A site that mixes exposed hydrophobic side chains with many charged ones poses a double problem: a binder must cover the nonpolar patches without stranding nearby charges away from water. The target here, a nuclear transport factor 2 family protein from Pseudonocardia, presents such a site, with valines and leucines lying among arginines, a lysine and acidic residues. Every structure and every verdict on binding below is computed rather than measured.

Target sequence: MTMEIQQLMWVIEGLAEDFRTAVYVDRDLDRALALVTEDCEVRHVPAGTGADGRQALAHHLTGEVWPHLPDDLEFRRVTRTSDQRRVVAESAVTFTHDRELPWLLPGIAPTHRRVETTVVSVVTAKHRSRAGRTETWIRSHRSLWDHAGMLAAIGMPPAGIRTTQDLAV

Starting binder, 79 residues: MKKPSPEILAIAEKVAQEGKAEMAAHKEKTGRPMTLLEFFLLLVVLEGQLWDSVLKYDPEVDDDIIFQQFRKNEKRLKQ

Computed backbone of the complex, before any changes:
Amino acid sequence: MTMEIQQLMWVIEGLAEDFRTAVYVDRDLDRALALVTEDCEVRHVPAGTGADGRQALAHHLTGEVWPHLPDDLEFRRVTRTSDQRRVVAESAVTFTHDRELPWLLPGIAPTHRRVETTVVSVVTAKHRSRAGRTETWIRSHRSLWDHAGMLAAIGMPPAGIRTTQDLAV
Amino acid sequence: MKKPSPEILAIAEKVAQEGKAEMAAHKEKTGRPMTLLEFFLLLVVLEGQLWDSVLKYDPEVDDDIIFQQFRKNEKRLKQ
Repeated sequence: MTMEIQQLMWVIEGLAEDFRTAVYVDRDLDRALALVTEDCEVRHVPAGTGADGRQALAHHLTGEVWPHLPDDLEFRRVTRTSDQRRVVAESAVTFTHDRELPWLLPGIAPTHRRVETTVVSVVTAKHRSRAGRTETWIRSHRSLWDHAGMLAAIGMPPAGIRTTQDLAV
Repeated sequence: MKKPSPEILAIAEKVAQEGKAEMAAHKEKTGRPMTLLEFFLLLVVLEGQLWDSVLKYDPEVDDDIIFQQFRKNEKRLKQ
């Protein structure tokens, strides 16, 4: 039991890192989509953006993320912790706001200011056991950061902070 | 798709009511609705509570049932 749980924790930690790499380093659509369930949920929470489902995720990545990635975008993982179903990772994220960033700073023209922020991701897995083998996918990926701080770093007022009343069904 | 037992539905309902109570208390204290960050942090707590409570009741439950109940609770809390 203890050894099996540690192996699952290592698997989901690997999946979360693989997804980050596929999305933000390699821009590899096939790999990113293979890591998630068909009903996956990806959320960039403070911005109110993301995708529901694998097809929506493909459109989100190719249309809203990859055409807009700053060339100097960097992630440095600070810490992570996991159990057999979830991994939580804290990363230091840096970039220059040199273009519109629809998934992070929607509707804000480039300010050319440098952003340094902490992003916390919460990744939830789905495990499936077949014939003694366990297959694992990402079912949910949620990113959090201090959006008011990010807005302040680029010289913007906090007036655009979204609330639960802004959520559409 | 498998249906949740009445006991699992009751657990999910209790967790949803705790979430509603927390949102109401927050609004009363602050005079405003939760920000998306505040709401997401609440959801992380409620998801953990739901998983822990359901698995304690039925360790063999299909994970899809727990995920389905959490998503239903999330929709209710967004209203």

The minibinder engages the target through its second and third helices and the loop before helix 2. Each mutant is compared with the baseline, the best design up to that point.

## Gly48Asp

Binder Gly48, in helix 2, only grazes target Arg86. With Gly48Asp, the binder is predicted to track the baseline closely. The aspartate forms a salt bridge with Arg86, and binder Phe67 gains contact with target Asp39, but the ion pair may only repay the cost of shedding water. The swap is not kept.

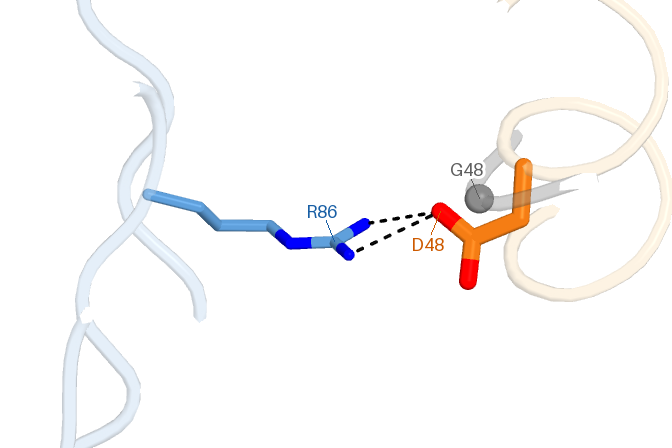
Gly48Asp beside target Arg86, with the old side chain in gray, the new one in orange and target residues in blue. Only one of the repeated predictions is pictured each time, with dashes for its possible hydrogen bonds; the text counts only contacts that most of the models share.

## Phe40Ile

Binder Phe40, in helix 2, packs against target Val45 and Arg142. The predicted result of Phe40Ile is a setback. The mutant has no reliable docked pose, so new contacts cannot be assigned; a shorter, branched side chain plausibly cannot replace the ring's broad face. Phenylalanine stays.

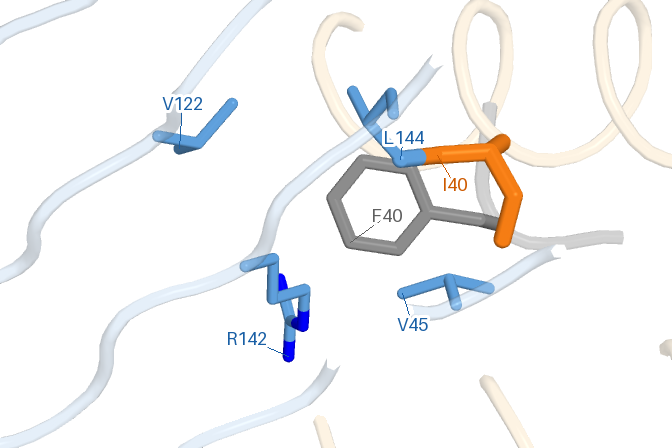
Phe40Ile with target Val45, Val122, Arg142 and Leu144.

## Thr35Val

Binder Thr35, in the loop before helix 2, rests on target Ile161. Given Thr35Val, the target is expected to find the binder an essentially unchanged partner. Valine keeps that contact, and binder Arg71 gains a hydrogen bond to the backbone of target Asp39. The threonine hydroxyl seems dispensable, but the baseline stands.

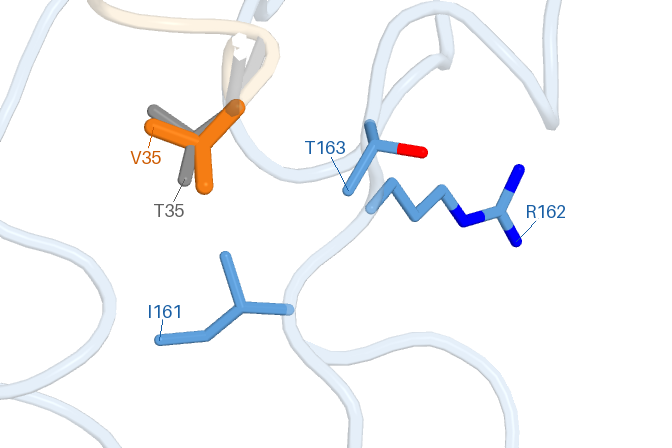
Thr35Val with target Ile161, Arg162 and Thr163.

## Glu47Pro

Binder Glu47, in helix 2, lightly touches target Arg86, Thr124 and Arg142. With Glu47Pro, the binder is predicted to fall far below the baseline. No convincing pose emerges. Proline lacks the amide hydrogen a helix needs and probably distorts this one, while also removing a negative charge near two arginines. The swap is discarded.

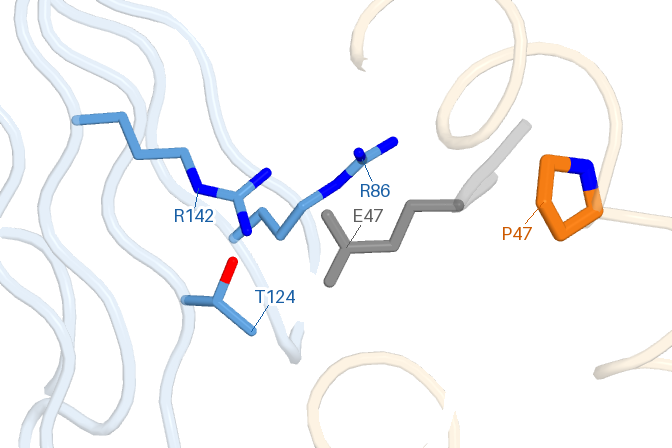
Glu47Pro, laid onto the earlier design's pose, with target Arg86, Thr124 and Arg142.

## Val44Tyr

Binder Val44, in helix 2, barely reaches target Arg86 and Val122. Val44Tyr is computed to be an improvement. Tyrosine packs against both, and its backbone accepts a hydrogen bond from Arg86. The larger side chain apparently fills space over the target's strands that valine leaves open. This mutant becomes the baseline.

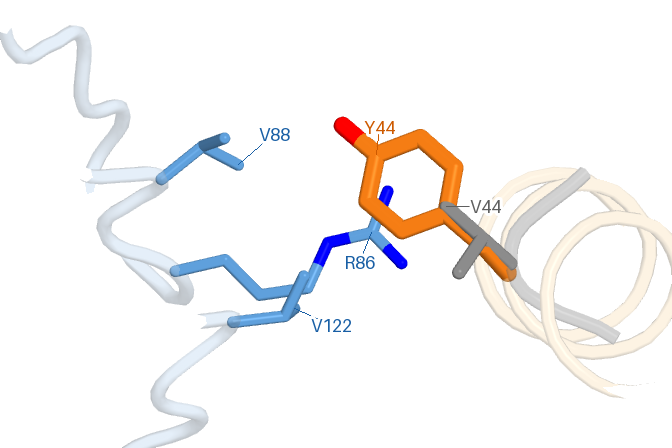
Val44Tyr with target Arg86, Val88 and Val122.

## Phe40Tyr

Binder Phe40 lies against target Val45 and Arg142. If Phe40Tyr is introduced, the target is predicted to find a tighter partner. Tyrosine keeps the same neighbours, while binder Leu36 loses contact with target Pro46, so the contacts do not explain the gain. A ring with a polar tip may suit these charged surroundings. The swap is carried forward alongside Tyr44.

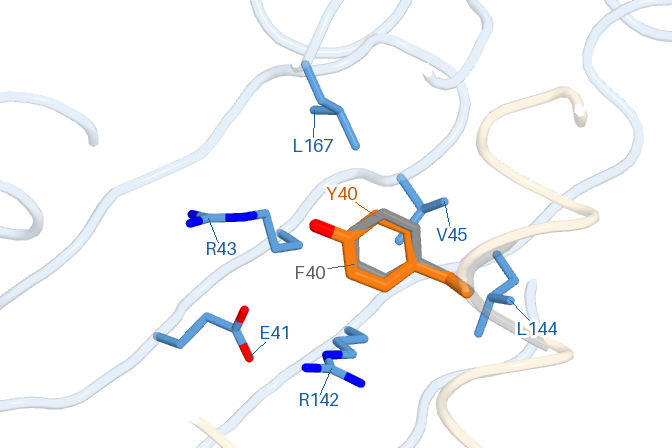
Phe40Tyr with target Glu41, Arg43, Val45, Arg142, Leu144 and Leu167.

## Asp64Ile

In the starting design, binder Asp64 of helix 3 forms salt bridges with target Lys126 and Arg139. Carrying Asp64Ile, the binder is expected to underperform the baseline severely. Its placement on the target becomes uncertain. Isoleucine cannot pair with either positive charge, which suggests that the carboxylate anchors this helix. Aspartate is retained.

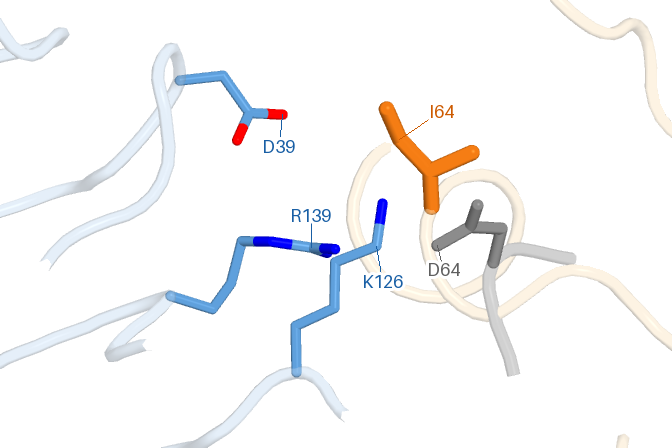
Asp64Ile with target Asp39, Lys126 and Arg139.

## Leu36Gln

Binder Leu36, early in helix 2, packs on target Val45, Arg162, Thr163 and Leu167, and shares a backbone-to-backbone hydrogen bond with Arg162. The prediction for Leu36Gln is a setback. Glutamine keeps that bond and adds one to the Thr163 backbone, but loses Val45. The extra bond seems a poor exchange for hydrophobic packing, and leucine remains.

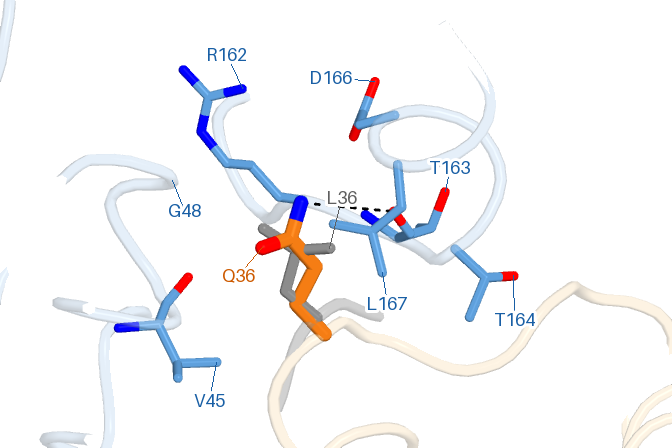
Leu36Gln with target residues including Val45, Arg162, Thr163 and Leu167.

## Arg71Gln

Binder Arg71, in helix 3, forms a salt bridge with target Asp39 and hydrogen bonds to the backbones of target Asp39 and Arg139, but sits near the positive charge of Arg139. With Arg71Gln, the target should find an equivalent partner, according to the prediction. Glutamine makes no lasting contact, so the lost attraction and relieved repulsion may roughly cancel. The baseline is unchanged.

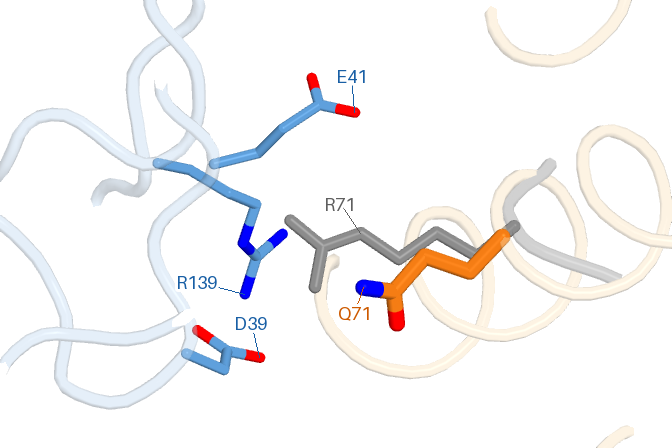
Arg71Gln with target Asp39, Glu41 and Arg139.

## Tyr44Val

Binder Tyr44 now covers target Arg86, Val88 and Val122, with its backbone hydrogen-bonded to Arg86. With the reversion Tyr44Val, the binder is predicted to trail the baseline by a wide margin. Valine keeps the backbone bond but packs only on Val122, and binder Glu47 loses a salt bridge with Arg86. The ring's coverage therefore appears to matter more than that bond. Tyrosine stays.

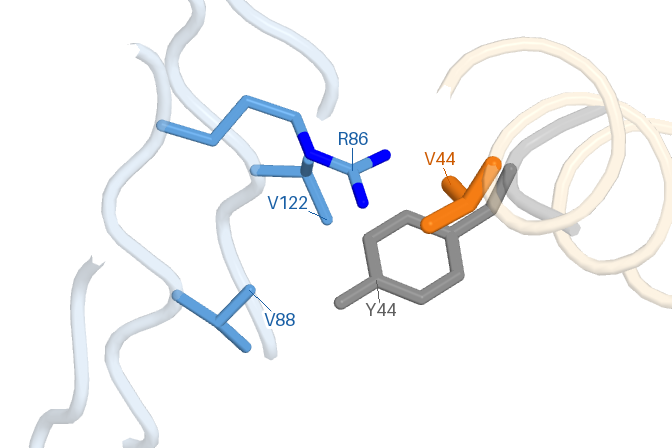
Tyr44Val with target Arg86, Val88 and Val122.

## Leu37Phe

Binder Leu37, in helix 2, packs against target Leu144. Leu37Phe amounts to a predicted setback. Phenylalanine touches the same residue, so the contacts offer no explanation, although a rigid ring may fit less well than leucine. The swap is dropped.

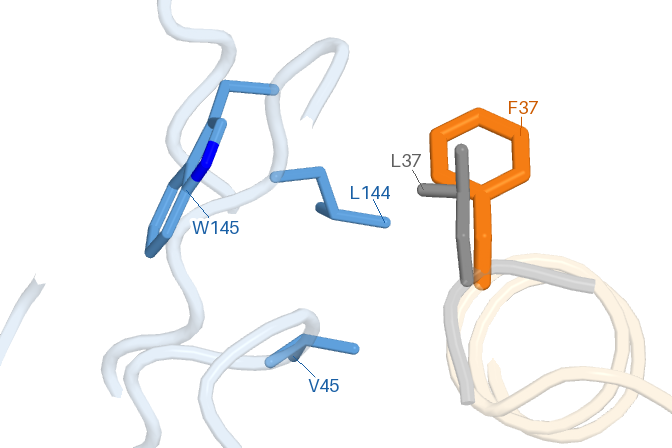
Leu37Phe with target Val45, Leu144 and Trp145.

## Leu37His

Binder Leu37 again starts from its contact with target Leu144. If Leu37His is built in, the target is expected to find a much looser partner. Histidine also reaches Leu144, but probably adds the cost of burying polar atoms to the awkward shape of a ring. Leucine is kept.

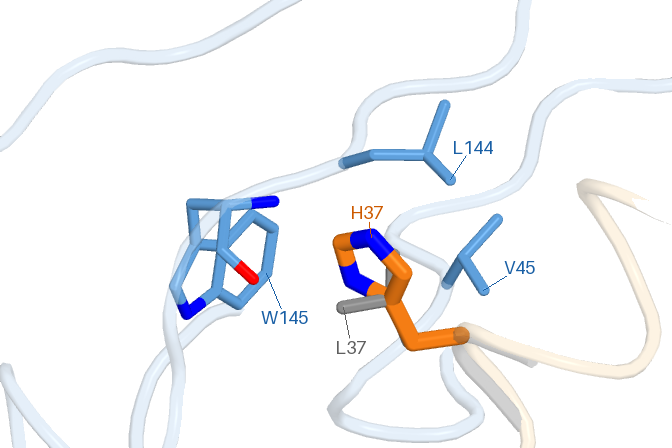
Leu37His with target Val45, Leu144 and Trp145.

## Phe70Met

Binder Phe70, in helix 3, only brushes target Arg142. With Phe70Met, the binder is predicted to outbind the baseline. Methionine has no persistent target contact, but binder Glu47 switches its salt bridge from target Arg86 to Arg142, and binder Phe67 gains packing on target Lys126. The benefit seems indirect, perhaps because a flexible side chain lets its neighbours settle. This mutant becomes the baseline.

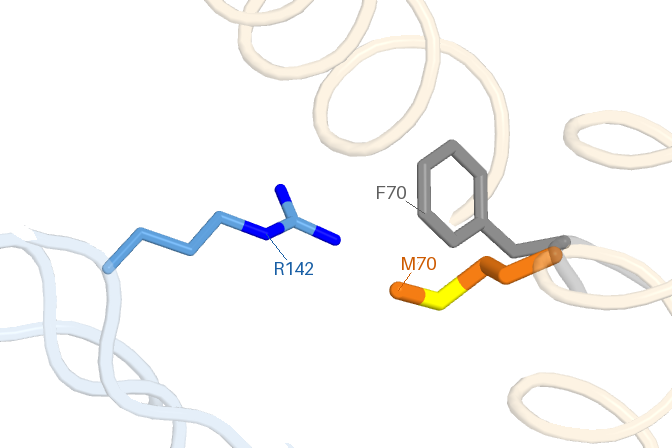
Phe70Met with target Arg142.

## Tyr44Gln

Binder Tyr44 spans target Arg86, Val88 and Val122. The computed outcome of Tyr44Gln is a setback. Glutamine gives up these contacts for a hydrogen bond to target Arg142; binder Tyr40 gains one to target Arg43, while binder Phe67 leaves target Lys126. New polar bonds again seem unable to replace lost packing, and the swap is rejected.

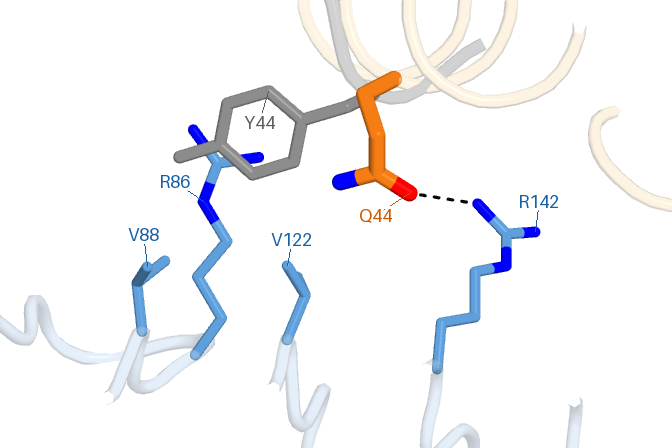
Tyr44Gln with target Arg86, Val88, Val122 and Arg142.

## Leu43Glu

Binder Leu43, in helix 2, makes marginal contact with target Arg142. Offered Leu43Glu, the target is predicted to find much the same partner. Glutamate forms no salt bridge with Arg142, which suggests a peripheral position. Elsewhere, binder Tyr40 meets target Arg43 and binder Arg71 pairs with target Glu41, while binder Phe39 loses target Leu167. The baseline stands.

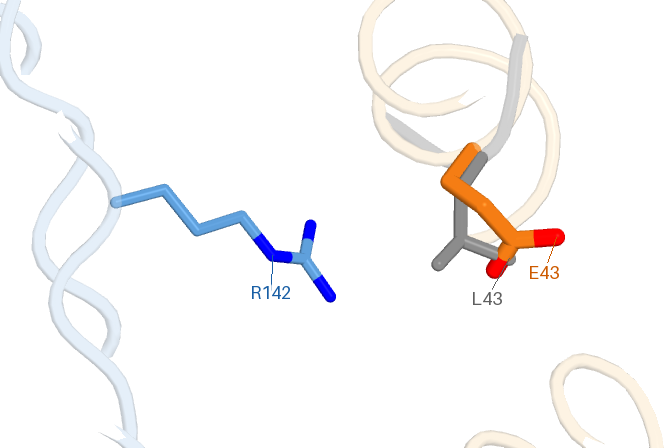
Leu43Glu with target Arg142.

## Lys78Met

Binder Lys78, at the end of helix 3, packs on target Leu167. With Lys78Met, the binder is expected to stay level with the baseline. Methionine touches target Thr164 as well as Leu167, but binder Phe39 loses Leu167, so packing may simply be redistributed. The swap is not adopted.

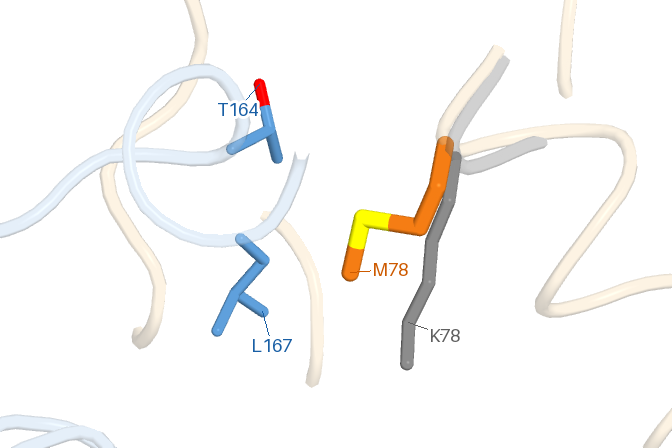
Lys78Met with target Thr164 and Leu167.

## Asp63Ile

Binder Asp63, in helix 3, scarcely touches target His127. Asp63Ile is predicted to be a large setback. The mutant lacks a dependable pose, which so faint a contact does not explain. Aspartate may stabilise the start of its helix or complement the target's positive charge, and it is retained.

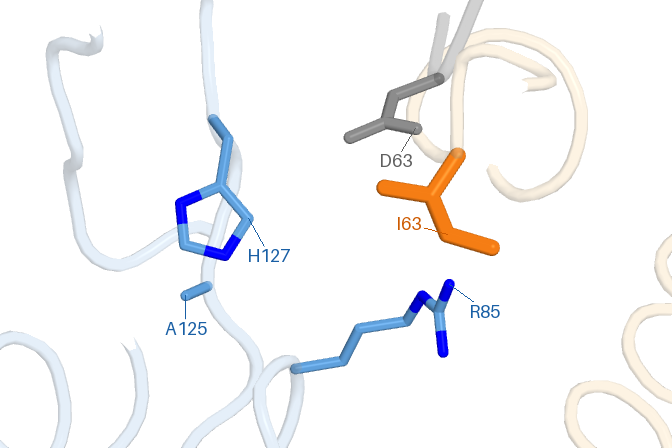
Asp63Ile, laid onto the earlier design's pose, with target Arg85, Ala125 and His127.

## What the target asks of a binder

The best design is Phe40Tyr + Val44Tyr + Phe70Met. It is predicted to bind far better than the starting design, with a confidently modelled interface.

Final sequence: MKKPSPEILAIAEKVAQEGKAEMAAHKEKTGRPMTLLEFYLLLYVLEGQLWDSVLKYDPEVDDDIIFQQMRKNEKRLKQ

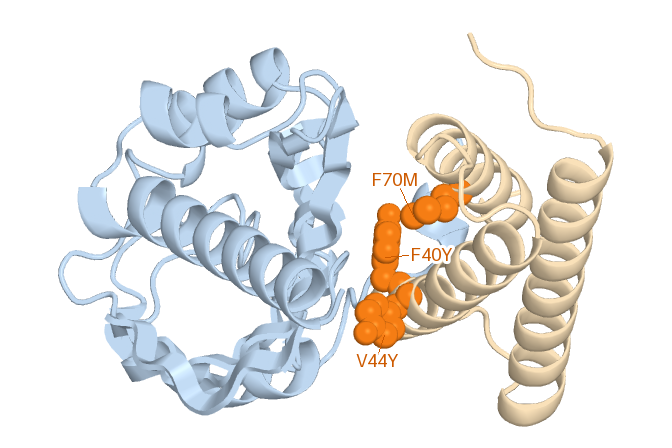
The final complex, with the target in pale blue, the binder in pale orange and side chains that differ from the start as orange spheres.

The predictions favor an interface built on binder helix 2: leucine at 36 against target Val45 and Leu167, leucine at 37 against Leu144, tyrosine at 40 over Val45 and Arg142, and tyrosine at 44 across Arg86, Val88 and Val122. Around this core, they favor keeping the binder's acidic residues, with Glu47 paired to target Arg142, Asp64 paired to target Lys126, and Asp63 beside it. Methionine is preferred to phenylalanine at binder position 70, apparently indirectly.

Binder positions 35, 43, 48, 71 and 78 each tolerate the swap tried without a predicted gain. The predictions disfavor proline within helix 2, isoleucine in place of Asp63 or Asp64, rings at 37, small branched side chains at 40 or 44, and glutamine at 36 or 44, where a new hydrogen bond comes at the expense of packing.